Our target was gluconokinase from a mollusc, with this sequence: MILILMGVCGSGKTVVGEALAKELNIVFRDADEFHSVENKNKMAQSIPLTDEDRLPWLQAINKYILQRIETGSSGILTCSALKKQYRQILLYNCTDSCKNDCSAVKIIYLKGSEECIQQRLEKRSGHFMPPALLKSQFSTLEEPTSDEILCVTVEIDGKSVSDIVKNILGIL

The starting design was a minibinder of 71 residues: NEEEEEEYFAQVKDSEEYRIFKKYFKEWFKEEMEEEAKKSGMGKKEIKKLARKLFFKYFKLNIKIYNYELQ

Folding the sequences together gives this model.
Amino acid sequence: MILILMGVCGSGKTVVGEALAKELNIVFRDADEFHSVENKNKMAQSIPLTDEDRLPWLQAINKYILQRIETGSSGILTCSALKKQYRQILLYNCTDSCKNDCSAVKIIYLKGSEECIQQRLEKRSGHFMPPALLKSQFSTLEEPTSDEILCVTVEIDGKSVSDIVKNILGIL
Amino acid sequence: NEEEEEEYFAQVKDSEEYRIFKKYFKEWFKEEMEEEAKKSGMGKKEIKKLARKLFFKYFKLNIKIYNYELQ
Repeated sequence: MILILMGVCGSGKTVVGEALAKELNIVFRDADEFHSVENKNKMAQSIPLTDEDRLPWLQAINKYILQRIETGSSGILTCSALKKQYRQILLYNCTDSCKNDCSAVKIIYLKGSEECIQQRLEKRSGHFMPPALLKSQFSTLEEPTSDEILCVTVEIDGKSVSDIVKNILGIL
Repeated sequence: NEEEEEEYFAQVKDSEEYRIFKKYFKEWFKEEMEEEAKKSGMGKKEIKKLARKLFFKYFKLNIKIYNYELQ
């Protein structure tokens, strides 16, 4: 079982992912681990990555997922995966590998309101954060649609990390 | 420095991230910061310099968030 935690910055992907990995005693990896040195250099300079830059990164993650499915291995990944096209690349050939059994890979979309996530970001930083930052993320976000059968939405408003982990475990 | 800032903007000004953030930053600055700055006695030139300084600061933060936590 490969679980991909999806959501905007401040949705709790890392803290939920680490807690879930500990509960299940499985590996946890951040999708940023799959970036090339070239991408990491652009990221360090605060230069936006292009979709051309992202493509090999998303393909590397997809290759990892397919290898884990093939070997029957489990793991948790965090990836914001805000656009439907990114999710399609991440999940390429995953349905063929688990024919009639969608339990091998799931995207868990950590869904929160702008208000909830804004409060989480300010609490984490200890400082005021302009709403423009979060609005930019929500403008980019393409929420999973009903045709994305490997995606499951988990609401996060008013819930602790422990509550969210419990809810995710109930879905598995 | 100013030369490094101009080189940086030249690299990023055509990006989708710049366009999107600029839209929401301008709305926020107009609604929340511009009126307060005027009440504090800032002239039009000073307000424009403040907006540019804050834009630069928060755009870089936006890209850090976008690159490290969105990708």

All the structures were computed, as was every verdict on whether binding rose, fell or held; nothing was measured.

Let's begin with the site. The binder's three helices lay across two main features of the target. One was the loop from Ser46 to Pro48, met by binder residues including Tyr8, Val12 and Ile63. The other was the loop and helix from Phe128 to Thr140, covered largely by the binder's aromatic side chains, among them Phe21, Tyr24, Trp28 and Tyr58. Binder Glu16 and Glu17 formed salt bridges with target Lys83 and Arg54, respectively.

The first substitution was Glu5Ile, and in the model, binding moved upward relative to the starting design. Neither side chain at this position in the first helix kept a steady contact with the target. Elsewhere, binder Tyr8 and Gln11 settled against target Ile47, and the backbone of binder Glu69 gained a hydrogen bond to target Asp32. The benefit was presumably indirect, and Ile5 was carried forward.

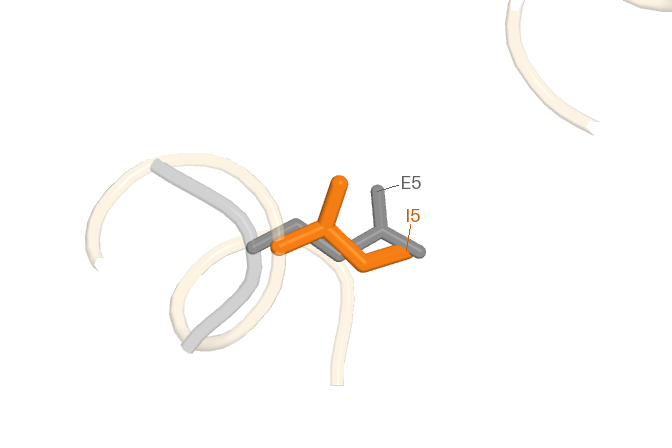
Glu5Ile, with the old side chain in gray and the new in orange; target residues, blue in close-ups, are too distant to appear here. The close-ups each come from a single predicted structure, whose polar contacts are dashed; the text counts only contacts that most of the models share.

Following Ile63Met, the target was predicted to be bound less well than by the best design so far. In the binder's third helix, isoleucine had touched target Ser46, Ile47 and Pro48. Methionine missed Ile47, and binder Tyr8 and Gln11 lost it too. The branched side chain may have fitted this loop more snugly than a flexible one, and Ile63 stayed.

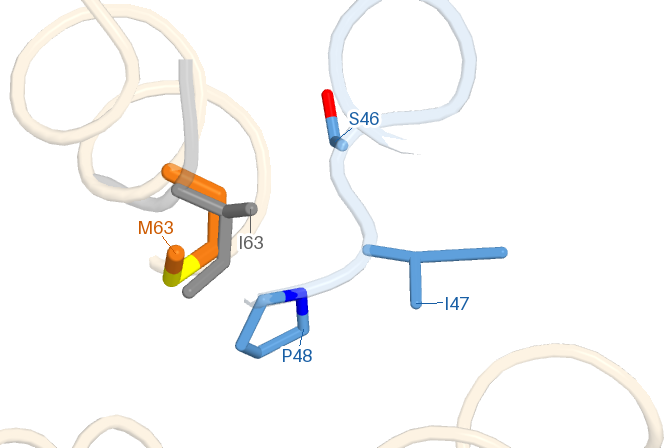
Ile63Met beside target Ser46, Ile47 and Pro48.

Next came Glu17Leu together with Asn67Gln, and predicted affinity worsened. Leucine, in the second helix, gave up the salt bridge to target Arg54 and only grazed the surface. In the third helix, Asn67 had hydrogen-bonded to the backbone of target Ile47 and Leu49, whereas the longer glutamine kept only the bond to Leu49. Either substitution could have been responsible, and neither was kept.

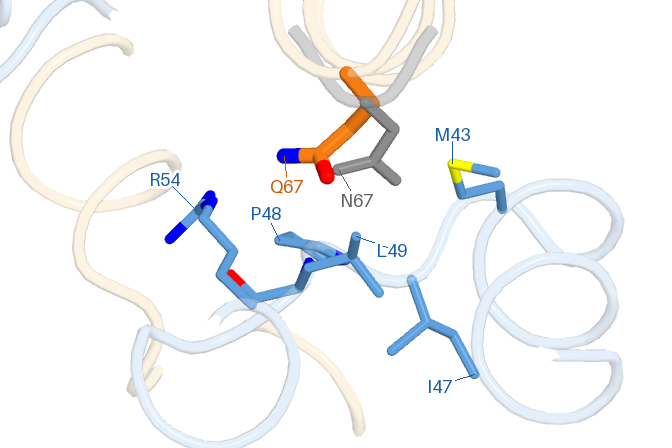
Asn67Gln among target Met43, Ile47, Pro48, Leu49 and Arg54.

Modelled binding by the Tyr68Val variant trailed that of the best design so far. At this position in the binder's tail, both side chains rested on target Met43. However, binder Glu69 lost its backbone hydrogen bond to target Asp32, while binder Leu70 picked up target Cys9. Valine, which branches close to the backbone, may have redirected the tail. It was dropped.

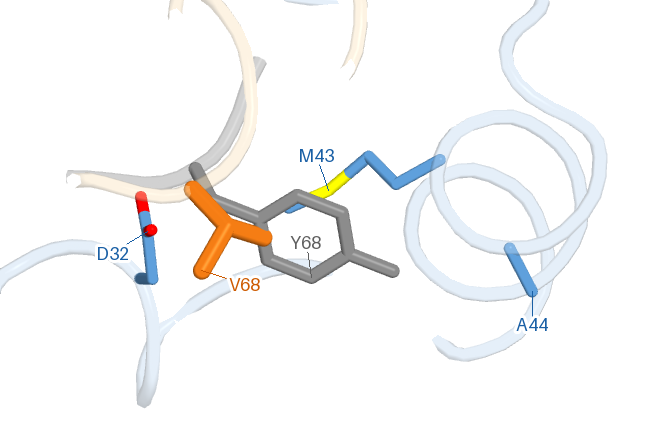
Tyr68Val near target Asp32, Met43 and Ala44.

The computed effect of Leu70Met on affinity was beneficial. Leucine, also in the tail, had found no lasting partner, but methionine lay against target Thr14, Phe28 and Asp30. Binder Tyr66 also gained a hydrogen bond to target Ser136. A longer, unbranched side chain plausibly reached surface that leucine could not, and Met70 joined the design.

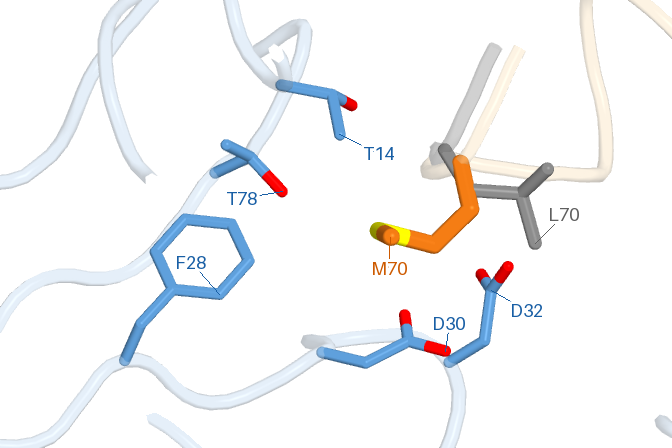
Leu70Met with target Thr14, Phe28, Asp30, Asp32 and Thr78.

After Ile65Lys, predicted affinity for the target was reduced. From the third helix, isoleucine had contacted target Cys9, Leu133 and Gln137; lysine kept Cys9 and exchanged the others for Met129. That put a charge among mostly nonpolar neighbours with no salt bridge to compensate, a likely cost. Ile65 remained.

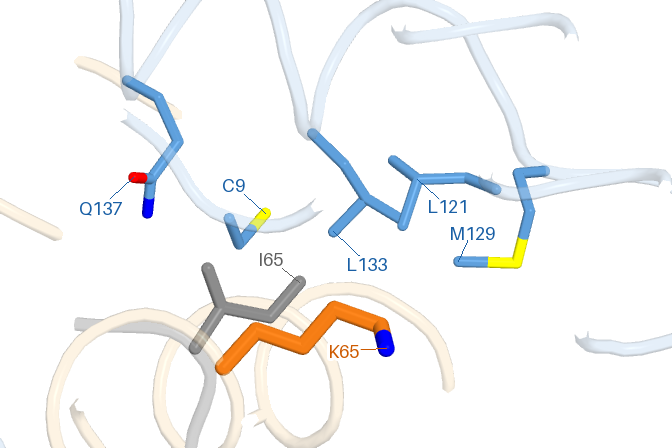
Ile65Lys among target Cys9, Leu121, Met129, Leu133 and Gln137.

With Lys60Thr, modelled binding moved neither up nor down to any clear degree. Both side chains touched target Ser46 from the third helix, which suggested that this contact needed neither lysine's length nor its charge. The best design so far kept Lys60.

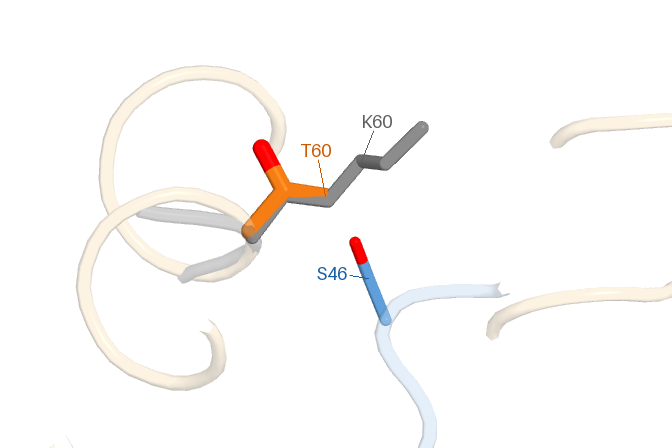
Lys60Thr next to target Ser46.

Following Glu17Pro, the target was expected to be bound better than by the best design so far. By this stage Glu17 was only brushing target Pro48, Leu49 and Arg54, so there was no steady salt bridge to lose. Proline sat against target Pro48, as did binder Tyr66, which gave up its hydrogen bonding to target Ser136. Proline is often tolerated near the start of a helix, and its compact ring may have suited the target's ring opposite. It was adopted.

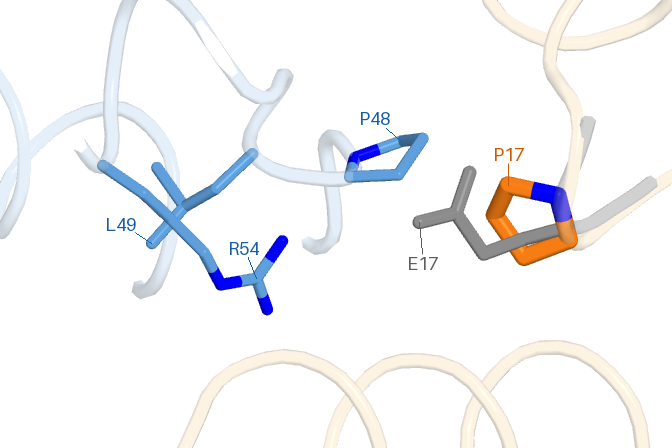
Glu17Pro facing target Pro48, Leu49 and Arg54.

Then came Tyr24Ile, and computed affinity worsened. Tyrosine, in the second helix, had stretched along target Ala132, Lys135, Ser136 and Ser139. Isoleucine fell short of Ser139, and binder Ile20 lost its contact with target Ser136. Reach along this target helix seemed to matter, and the substitution was set aside.

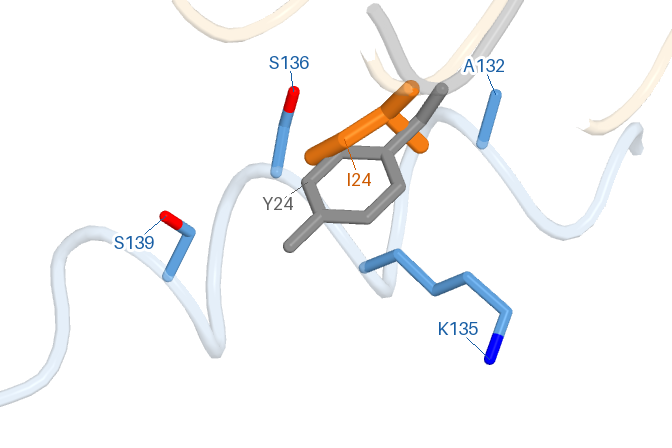
Tyr24Ile alongside target Ala132, Lys135, Ser136 and Ser139.

Predicted binding by the Glu69Lys variant fell behind that of the best design so far. Despite the like charge of target Asp32 nearby, this tail glutamate had nestled against target Trp57, Cys79 and Ser80, hydrogen-bonding to the serine's backbone and side chain. Lysine held no steady contact at all. The pocket apparently favored a hydrogen-bond acceptor, which lysine's side chain is not, and Glu69 stayed.

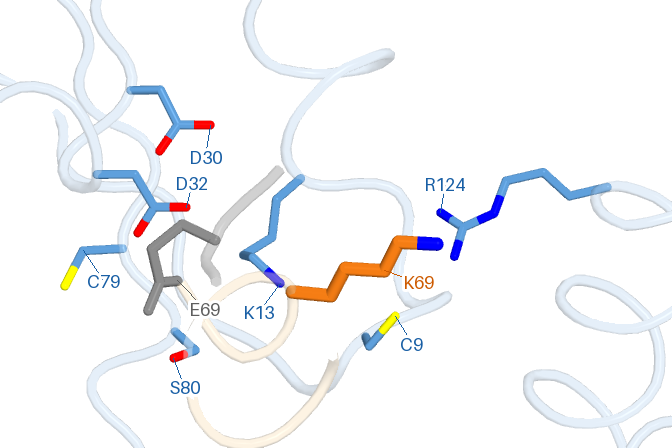
Glu69Lys with target residues including Asp30, Asp32, Cys79 and Ser80.

From Gln11Leu, essentially no effect on affinity was expected. Glutamine in the first helix had leaned on target Ile47, and leucine let that contact go, so it probably contributed little. The design retained Gln11.

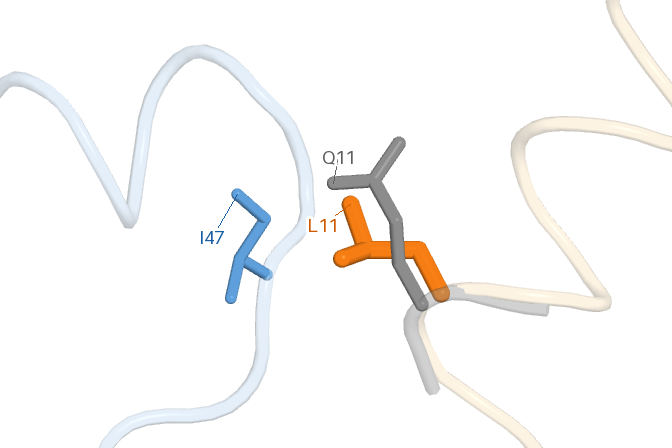
Gln11Leu near target Ile47.

After Val12Leu and Tyr58Leu together, predicted affinity was greatly reduced. Position 12, in the first helix, still met target Pro48, and position 58, in the third, still met target Pro130. The losses lay elsewhere: binder Gln11 left target Ile47, and binder Tyr24 left target Ser136. The new shapes may have disturbed how the binder sat, but this variant alone could not divide the blame. Both were discarded.

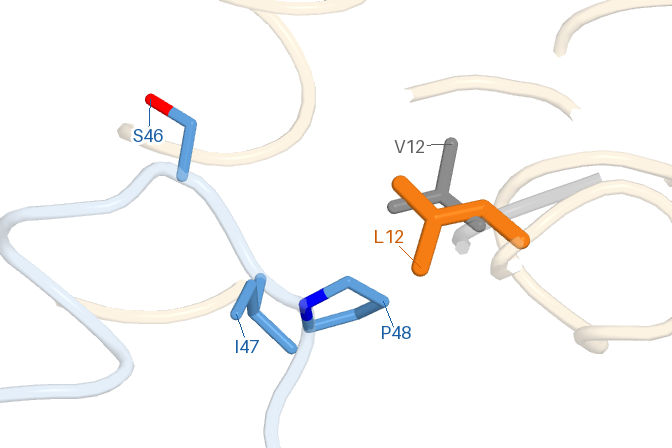
Val12Leu beside target Ser46, Ile47 and Pro48.

With Tyr58Leu alone, modelled binding moved downward from the best design so far. Leucine still touched target Pro130, though perhaps less well than a flat aromatic ring can. In the tail, binder Met70 lost a backbone hydrogen bond to target Asp32, and binder Gln71 gained contact with target Thr14. The decline was smaller than for the pair, suggesting that extra bulk at position 12 had added to the damage. Tyr58 stayed.

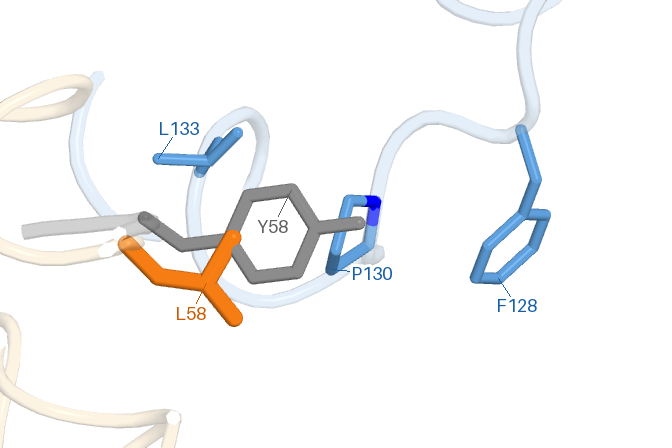
Tyr58Leu with target Phe128, Pro130 and Leu133.

Following Tyr24His and Tyr68Glu together, the target was predicted to be bound better than by the best design so far. Histidine preserved the contacts with target Ala132, Lys135 and Ser136 and made a hydrogen bond to Ser139. Position 68 left target Met43 for the pocket of Trp57, Cys79 and Ser80, where glutamate hydrogen-bonded to the serine's backbone and side chain despite lying close to target Asp30.

Notice the exchange of roles: binder Glu69 withdrew from target Asp32 and Trp57 and took over the contact with Met43. The backbone of binder Asn67 also gained a hydrogen bond to target His35. Both substitutions were carried forward, and neither could be credited separately.

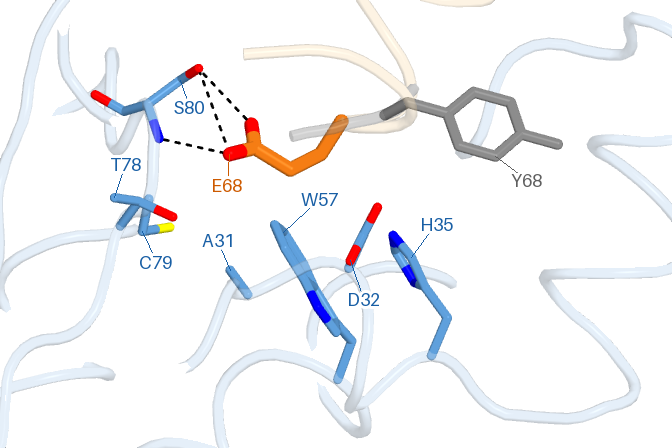
Tyr68Glu among target residues including His35, Trp57, Cys79 and Ser80.

Next was Tyr58Trp, and predicted affinity worsened sharply. The larger ring touched target Phe128 as well as Pro130, but the binder shifted on the target. Although some new contacts formed, binder Glu16 lost its salt bridge to target Lys83, and binder His24 came away from target Lys135 and Ser136. Tryptophan was probably too bulky for the existing fit, so tyrosine remained.

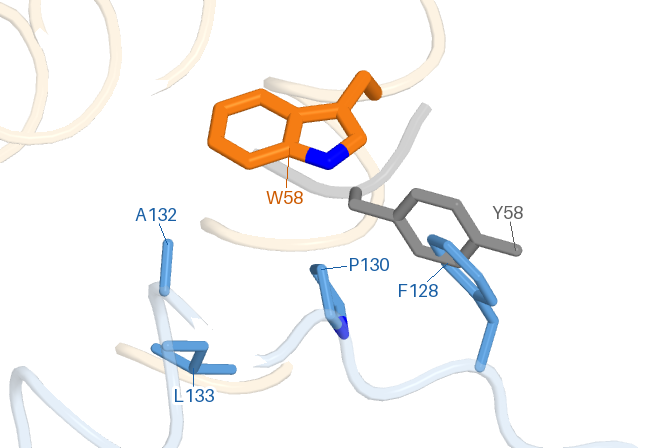
Tyr58Trp with target Phe128, Pro130, Ala132 and Leu133.

Computed binding by the Ile65Met variant resembled that of the best design so far. Methionine kept target Cys9 and Gln137 and added Leu133, while binder Asn67 lost its bond to target His35 and binder Glu68 lost touch with target Cys79. Gains and losses may have cancelled. Unlike lysine, another nonpolar residue seemed acceptable here, but Ile65 was retained.

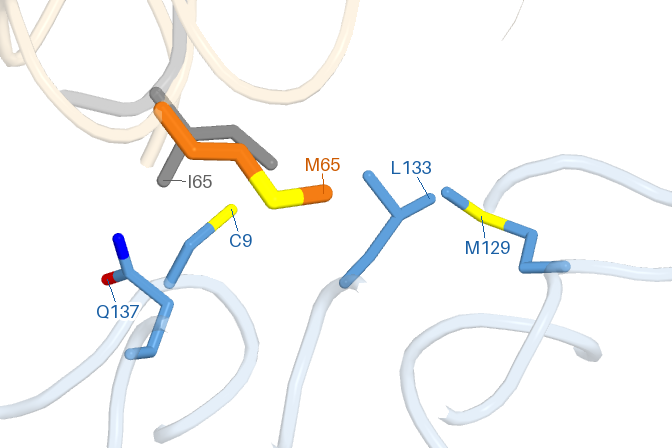
Ile65Met among target Cys9, Met129, Leu133 and Gln137.

The best design overall thus carried Glu5Ile, Glu17Pro, Tyr24His, Tyr68Glu and Leu70Met. It was predicted to bind far better than the starting design, with a confidently modelled interface. Here is its sequence: NEEEIEEYFAQVKDSEPYRIFKKHFKEWFKEEMEEEAKKSGMGKKEIKKLARKLFFKYFKLNIKIYNEEMQ

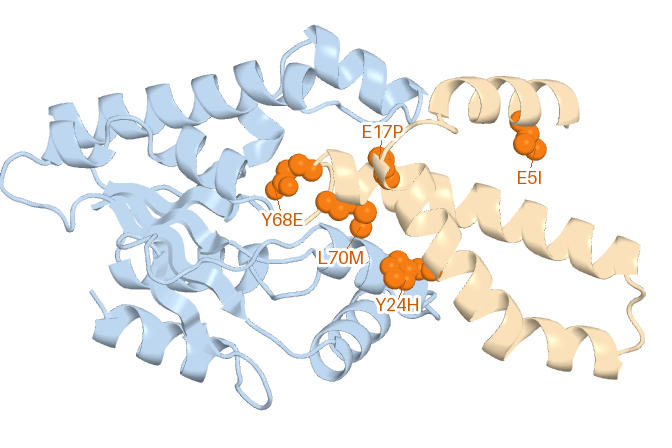
The whole final complex, with the target in pale blue, the binder in pale orange and the side chains that differ from the start as orange spheres.

So what did this target want from a binder? Against the target's Ser46 to Pro48 loop, the predictions favored compact nonpolar side chains, the binder's Val12, Pro17 and Ile63, with Asn67 bonding to the target backbone. They favored tyrosine at binder position 58, against target Pro130, and a polar ring at position 24 able to reach target Ser139. Binder position 65 did best when nonpolar, and isoleucine at position 5 helped without steady contact, while positions 11 and 60 tolerated the substitutions tried.

In the binder's tail, the predictions favored methionine at position 70 and a glutamate placed to hydrogen-bond with target Ser80, supplied in the end by position 68. They argued against lysine at binder positions 65 and 69, methionine at 63, isoleucine at 24, valine at 68, and either leucine or tryptophan in place of Tyr58.